Mutations in a minibinder against a bacterial NADPH-dependent F420 reductase

The starting design is an 83-residue minibinder modelled against a bacterial NADPH-dependent F420 reductase, possibly a single domain of it. All structures and binding effects here are computed, and would need confirming by experiment.

Target sequence: MQSWLPEARVVKTLNQVGAEIMADTSGFPVPPVQFMASNDDKAKQVVAALLTDLGFDPLDAGDLTKARLLEPFALTWINQALMQGKGRDWAFGAMSRAGQ

Starting design: MKKIELENIKAEDLKEVFKKILEDVEKEIEEMIKNGEEGAKSYEDAVLEINVYFEFPDFEDDEEVEFKAIFEYGIFNTKSIFN

Predicted structure:
């Protein structure tokens, strides 16, 4: 994948579930996770608001060098959905211990 | 890879873009299946890759934030991704 955007002004997100879920997050008991990677904290705040409005749980993954972690994370979803037979109607959630 | 650029979109606009991409991809997969009759292809074997980027210009702390949302998408075979 090739990026044509200035690195400091880019937020990488919305690649961590199938496109059907990106279009419709209804029906999940908790918001699915969406990591964000960017060098600009204010930009991440704007994107986090958009992700929240879409029905995701936005998680800050750090600077843009962390985008390379999000690519294999996306492949993990694809493997479980398509190769291991789980189907497309699921997503990752982040759970914290109670009282944390 | 196809590309869509939009400015200052809201969450509902994002949903609409993903719906349009899904519709475009379904039509493309149907055409691929028709054209490859000798080898059966199924969109269950296809992976839709979408990359979304948000590009922000320079701004001051008290300025309204503007941005572009850029969608790049294409269809890939699962075997080509893992092999």

The binder's second strand pairs with the target's strand at Arg9 and Val11, placing binder Phe54 and Phe56 against a largely hydrophobic surface that includes target Val46, Val47 and Leu50. The binder's first helix lies along target Ala19, Met22, Ala23 and Leu54, while its second meets target Ile78, Leu82 and Met83. Each trial mutates the binder's parent sequence, the best so far, and is compared with it.

Trial 1. p.Leu14Ile alters a first-helix residue that rests on target Leu54. Predicted affinity rises, and the mutation is kept. Isoleucine holds the same contact, while binder Asn51 loses its hydrogen bond to target Lys12. The contacts do not explain the gain.

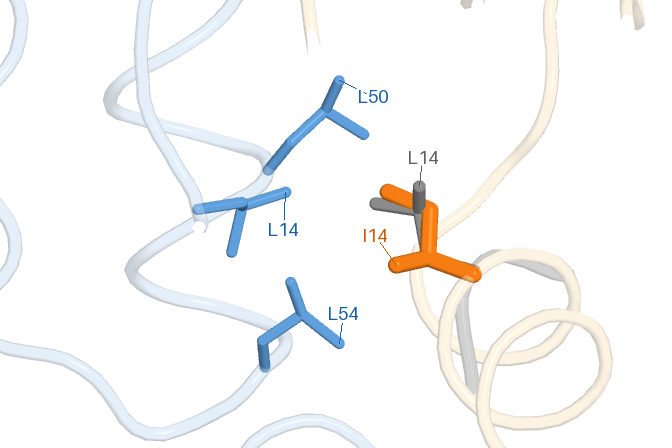
Binder p.Leu14Ile near target Leu14, Leu50 and Leu54, with the old side chain gray, the new one orange and target residues blue. Dashes in these pictures mark polar contacts in a single prediction; some don't hold up in repeat predictions, and the text doesn't count them.

Trial 2. p.Lys19Phe and p.Phe56Pro come together. Lys19, in the first helix, grazes target Ala23; Phe56 pairs its backbone with target Arg9 and packs against Arg9, Val11, Ala43, Val46 and Val47. The pair is predicted to diminish binding sharply and is dropped. Phe19 settles on target Ala23, but Pro56 touches only Arg9, and the backbone bonds to target Arg9 and Val11 disappear. Proline lacks the amide hydrogen used in strand pairing, making it the likelier cause, though neither mutation is isolated.

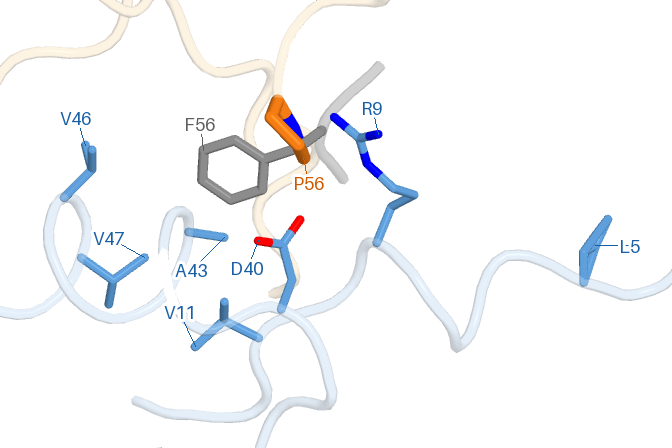
Binder p.Phe56Pro with nearby target residues including Arg9, Val11, Ala43, Val46 and Val47.

Trial 3. p.Phe18Trp enlarges a first-helix ring lying on target Met22 and Ala23. The variant ranks lower and is set aside. Tryptophan reaches target Leu14 and Leu54 and hydrogen-bonds to the Met22 backbone, but leaves Ala23. Binder Ala11 and Ile14 both lose target Leu54, suggesting that the bulkier ring displaces the helix.

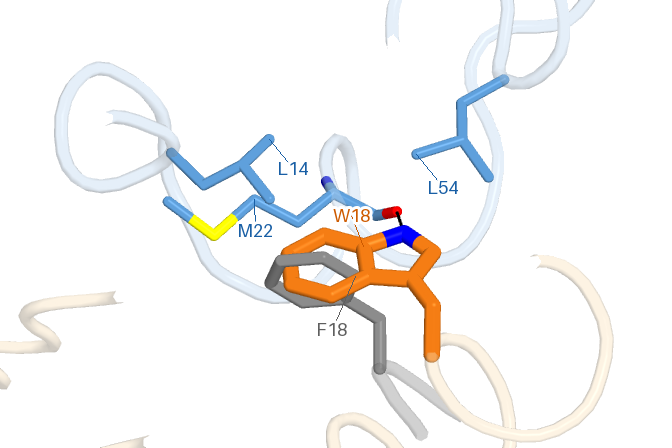
Binder p.Phe18Trp near target Leu14, Met22 and Leu54, with the old binder laid onto the new pose.

Trial 4. p.Phe18Glu puts an acid in place of the same ring on target Met22 and Ala23. Predicted affinity falls steeply, so Phe18 stays. Glutamate still touches both residues, but burying a carboxylate against nonpolar groups probably costs hydration with little in return.

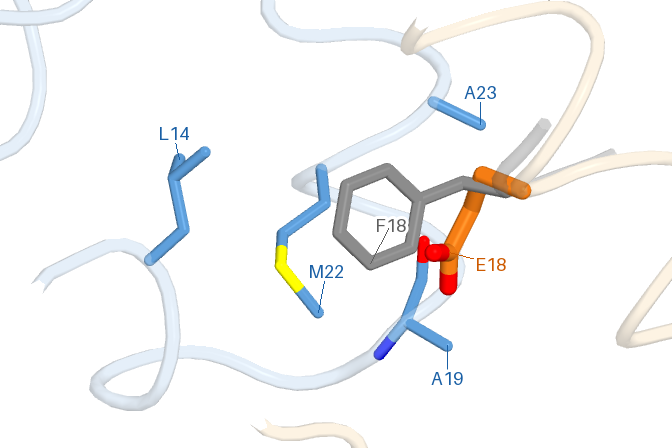
Binder p.Phe18Glu beside target Leu14, Ala19, Met22 and Ala23.

Trial 5. p.Phe56Leu shrinks the strand residue that spans target Arg9, Val11, Ala43, Val46 and Val47. This is expected to hurt binding badly and is rejected. Leucine preserves the backbone bond to target Arg9, yet packs only against Ala43 and Val46. Like proline, it misses target Val11 and Val47, so the ring's reach seems to matter even when strand pairing survives.

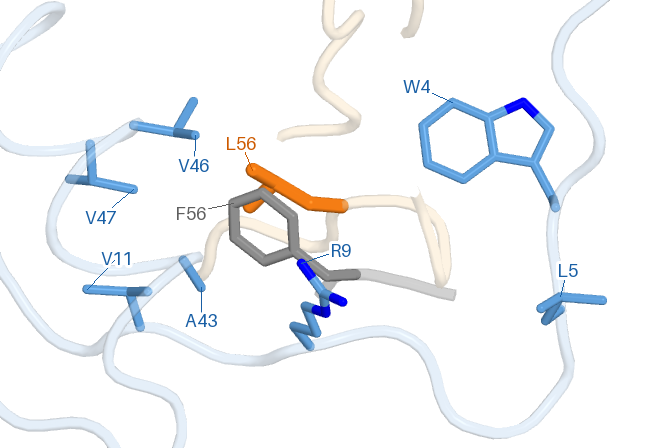
Binder p.Phe56Leu among target residues including Arg9, Val11, Ala43, Val46 and Val47.

Trial 6. p.Tyr53Arg replaces a strand residue lying over target Val10 and Lys12. It is predicted to boost binding and joins the parent sequence. Arginine retains only the Val10 contact, and binder Ile14 gains target Leu50. No new salt bridge appears; slightly better seating of the first helix is possible, but the cause is unclear.

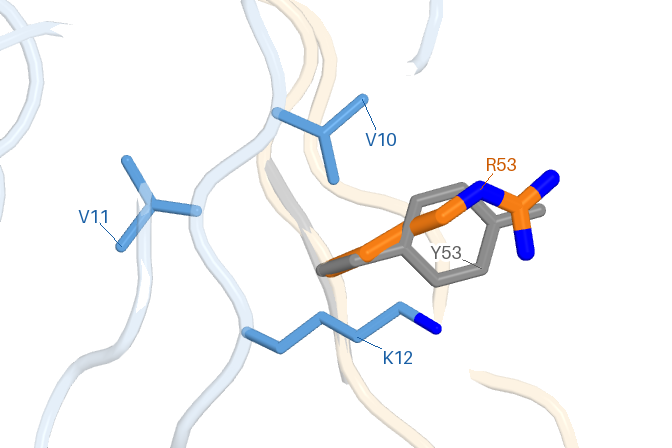
Binder p.Tyr53Arg beside target Val10, Val11 and Lys12.

Trial 7. p.Phe54Tyr adds a hydroxyl to the strand residue that bonds to the backbone of target Val11 and nestles against Thr13, Leu14, Val47 and Leu50. The design ranks far lower and is discarded. Tyrosine keeps the backbone bond and packs on target Val11, Val47 and Leu50, but loses Thr13 and Leu14. This mostly nonpolar pocket appears to fit phenylalanine too closely to accept an added polar group.

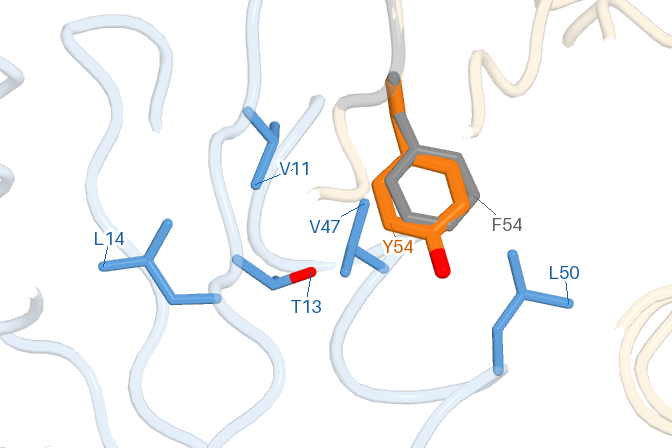
Binder p.Phe54Tyr amid target Val11, Thr13, Leu14, Val47 and Leu50.

Trial 8. p.Ile9Pro changes a loop residue that only brushes target Leu50. Predicted affinity is essentially unchanged, and the parent sequence stands. Proline is just as marginal a contact, and the loop apparently accommodates its rigid backbone.

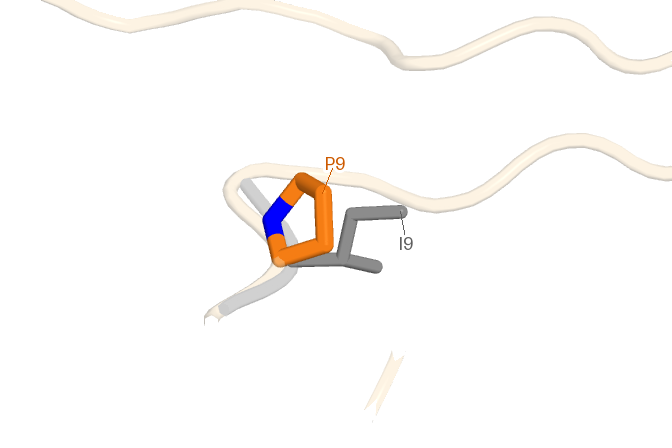
Binder p.Ile9Pro, with no target residue close enough to draw.

Trial 9. p.Lys10Leu alters a loop residue at the fringe of target Leu50, and p.Phe54Trp enlarges the ring against target Thr13, Leu14, Val47 and Leu50. Together they are predicted to diminish binding greatly, and neither is kept. Leu10 remains peripheral. Trp54, like tyrosine, gives up target Thr13 and Leu14, and it also loses the backbone bond to Val11. An oversized ring is the plausible cause, although the pairing prevents firm attribution.

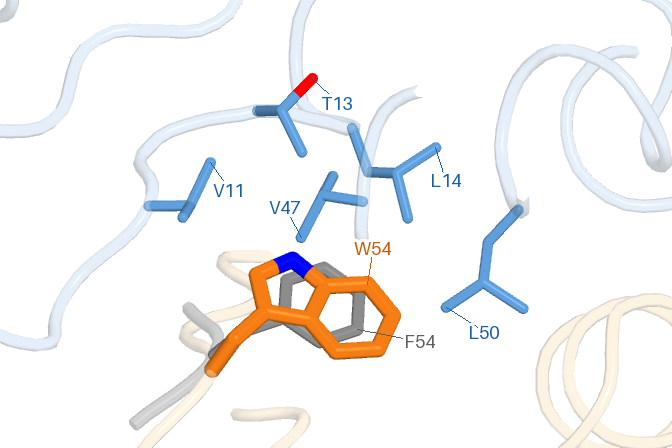
Binder p.Phe54Trp amid target Val11, Thr13, Leu14, Val47 and Leu50.

Trial 10. p.Lys19Arg exchanges basic residues where the first helix skims target Ala23. The variant ranks about level and is not adopted. Arginine makes equally slight contact, while binder Lys15 picks up target Ala23. Keeping the same charge at an edge position probably changes little.

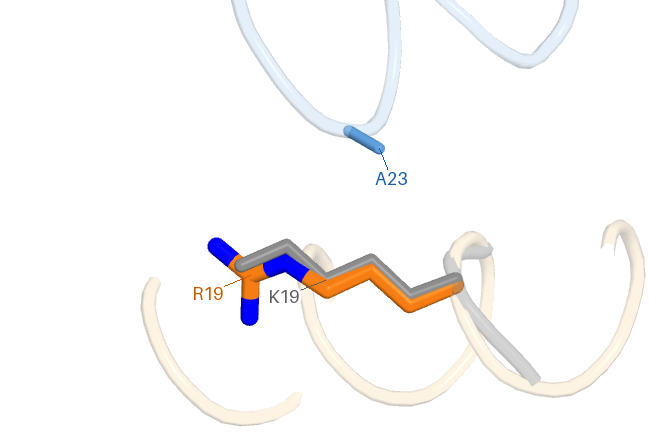
Binder p.Lys19Arg near target Ala23.

Trial 11. p.Glu49Lys reverses the charge of a strand residue that has no steady contact in the parent sequence, though it sits near target Glu71 in the starting design. Alongside it, p.Thr78Leu changes a second-helix residue touching target Met83. The combination is expected to help, and both are carried forward. Lys49 forms a salt bridge with target Glu71, and Leu78 covers Leu82 as well as Met83. Binder Val52 also gains a backbone bond to target Thr13. Complementary charge and broader hydrophobic packing could each contribute, but their shares are unknown.

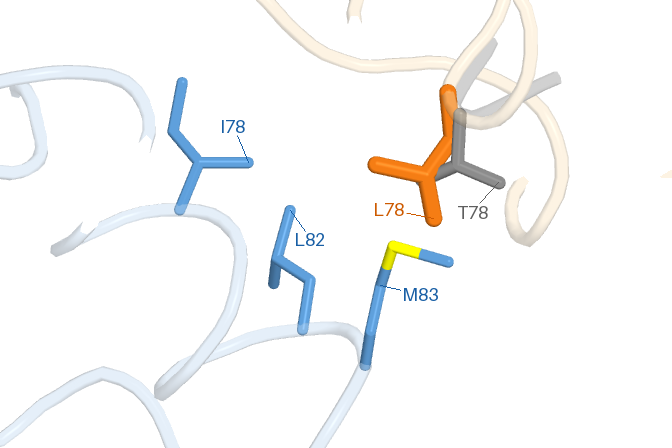
Binder p.Thr78Leu beside target Ile78, Leu82 and Met83.

Trial 12. p.Ile29Thr makes a first-helix position more polar, at a site with no lasting target contact. Predicted affinity holds steady, and the mutation is left out. Threonine does not engage the target either, which likely explains the indifference.

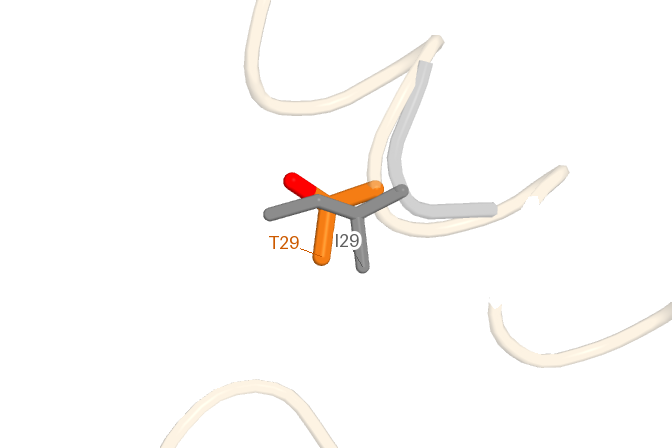
Binder p.Ile29Thr, with no target residue near enough to show.

Trial 13. p.Phe54Leu substitutes an aliphatic side chain for the ring against target Thr13, Leu14, Val47 and Leu50. A large fall in predicted affinity rules it out. Leucine holds the backbone bond to target Val11 but loses Leu14 and Leu50, and the salt bridge from binder Lys49 to target Glu71 also goes. Hydrophobicity alone seems insufficient without the right shape.

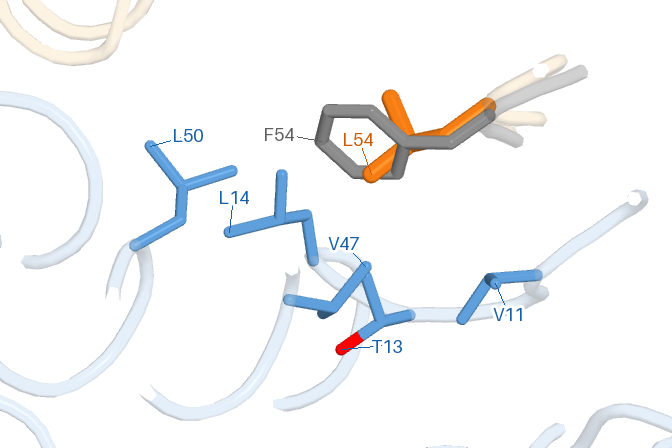
Binder p.Phe54Leu amid target Val11, Thr13, Leu14, Val47 and Leu50.

Trial 14. p.Ala11Tyr puts a large ring where a first-helix methyl group meets target Asp53 and Leu54. It is expected to hurt, so alanine remains. Tyrosine touches the same residues, but binder Phe59 loses target Arg9 and binder Val65 loses target Val46. The added bulk may tilt the binder and loosen these distant contacts.

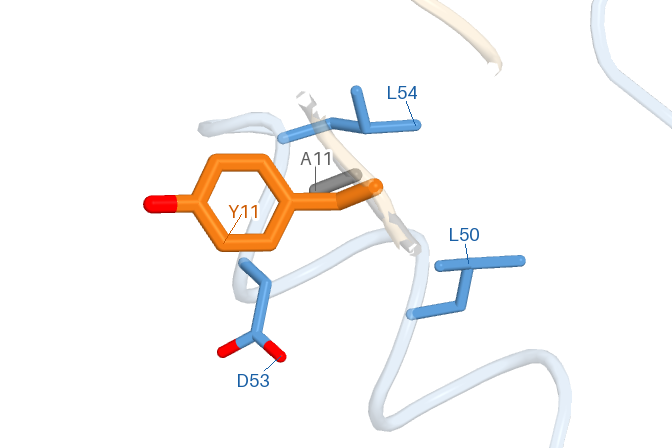
Binder p.Ala11Tyr near target Leu50, Asp53 and Leu54.

Trial 15. p.Ile9Pro, at the edge of target Leu50, returns with p.Asp58Ser, which changes a loop residue salt-bridged to target Arg9. The design ranks much the same, and the parent sequence is retained. Pro9 stays peripheral, and Ser58 scarcely reaches target Arg9. Since the proline is neutral alone, the lost salt bridge appears dispensable, perhaps because water competes for it.

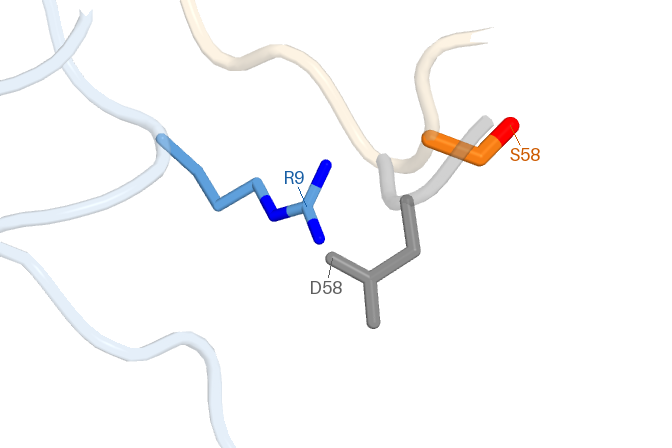
Binder p.Asp58Ser near target Arg9.

Trial 16. p.Leu22Ile shifts the branching of a first-helix side chain resting on target Ala19 and Glu20. No clear change in binding is predicted, and it is not taken up. Isoleucine preserves both contacts, suggesting that this patch accepts either shape.

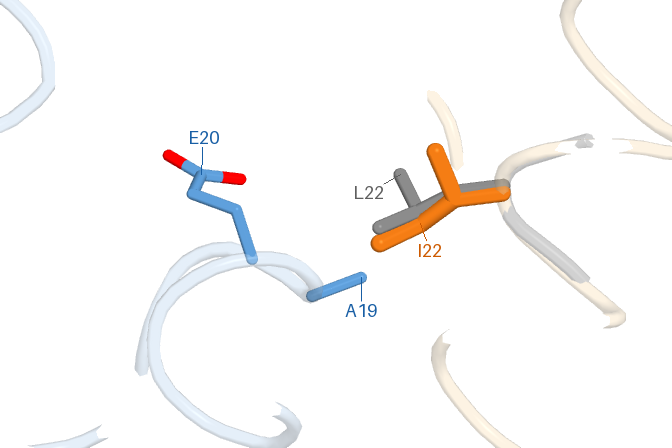
Binder p.Leu22Ile beside target Ala19 and Glu20.

Trial 17. p.Phe54Val places a small, strand-favoring residue where the ring meets target Thr13, Leu14, Val47 and Leu50. Predicted affinity drops heavily, and Phe54 stays. Valine maintains the backbone bond to target Val11 but packs only on Val47, presumably leaving the pocket underfilled. Every replacement tried here, larger or smaller, loses target Leu14.

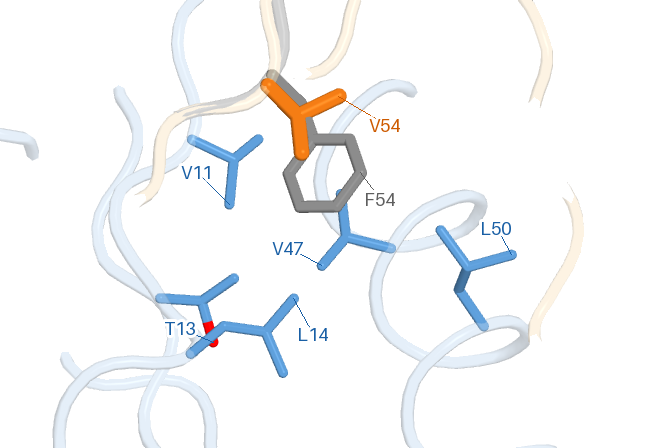
Binder p.Phe54Val amid target Val11, Thr13, Leu14, Val47 and Leu50.

Trial 18. p.Pro57Ile changes a loop residue whose backbone hydrogen-bonds to target Arg9. The ranking hardly moves, and the mutation is passed over. Isoleucine makes no stable contact, and binder Phe59 and Phe67 lose packing against the target. The contacts leave it unexplained why these losses cost so little.

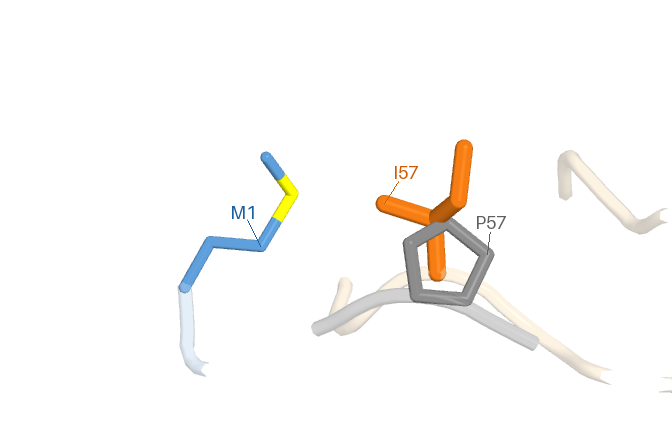
Binder p.Pro57Ile near target Met1.

Trial 19. p.Ile81Leu alters a second-helix residue lying against target Leu75 and Ile78. Predicted affinity stays about where it was, so the parent sequence is unchanged. Leucine keeps only target Leu75, which suggests some latitude in how this hydrophobic patch is covered.

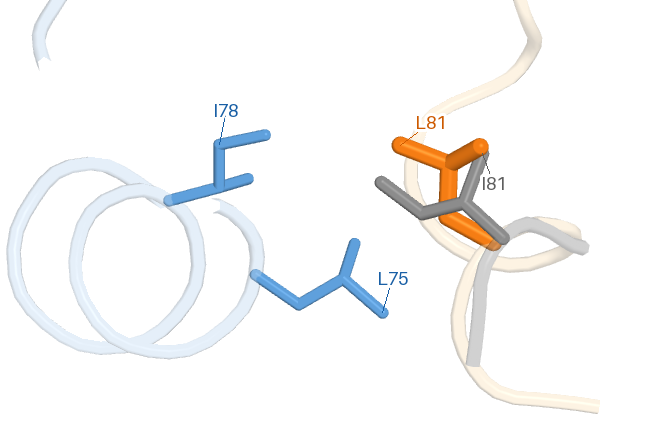
Binder p.Ile81Leu beside target Leu75 and Ile78.

The best design is the one from trial 11, carrying p.Leu14Ile, p.Glu49Lys, p.Tyr53Arg and p.Thr78Leu. It ranks far higher than the starting design, and its interface is predicted with confidence.

Final design: MKKIELENIKAEDIKEVFKKILEDVEKEIEEMIKNGEEGAKSYEDAVLKINVRFEFPDFEDDEEVEFKAIFEYGIFNLKSIFN

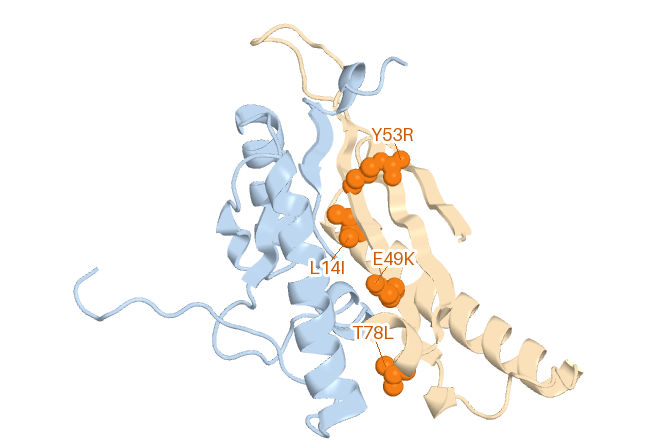
The final complex, with the target pale blue, the binder pale orange and side chains that differ from the start as orange spheres.

The predictions favor a binder strand paired with target Arg9, Val11 and Thr13, supported by well-fitted phenylalanines. Binder Phe54 fills the pocket formed by target Thr13, Leu14, Val47 and Leu50, Phe56 reaches from target Val11 to Ala43, Val46 and Val47, and Phe18 covers target Met22 and Ala23. Around these, the predictions prefer small Ala11 and branched Ile14 against target Leu54, and Arg53 over target Val10. Binder Lys49 opposite target Glu71 and Leu78 against target Leu82 and Met83 are favored as a pair. Binder positions 9, 22, 29, 57, 58 and 81 tolerate the substitutions tried, as does arginine at 19. The changes to avoid, by these predictions, are resizing the phenylalanines or making them polar, adding bulk at binder position 11 and, probably, placing proline in the paired strand.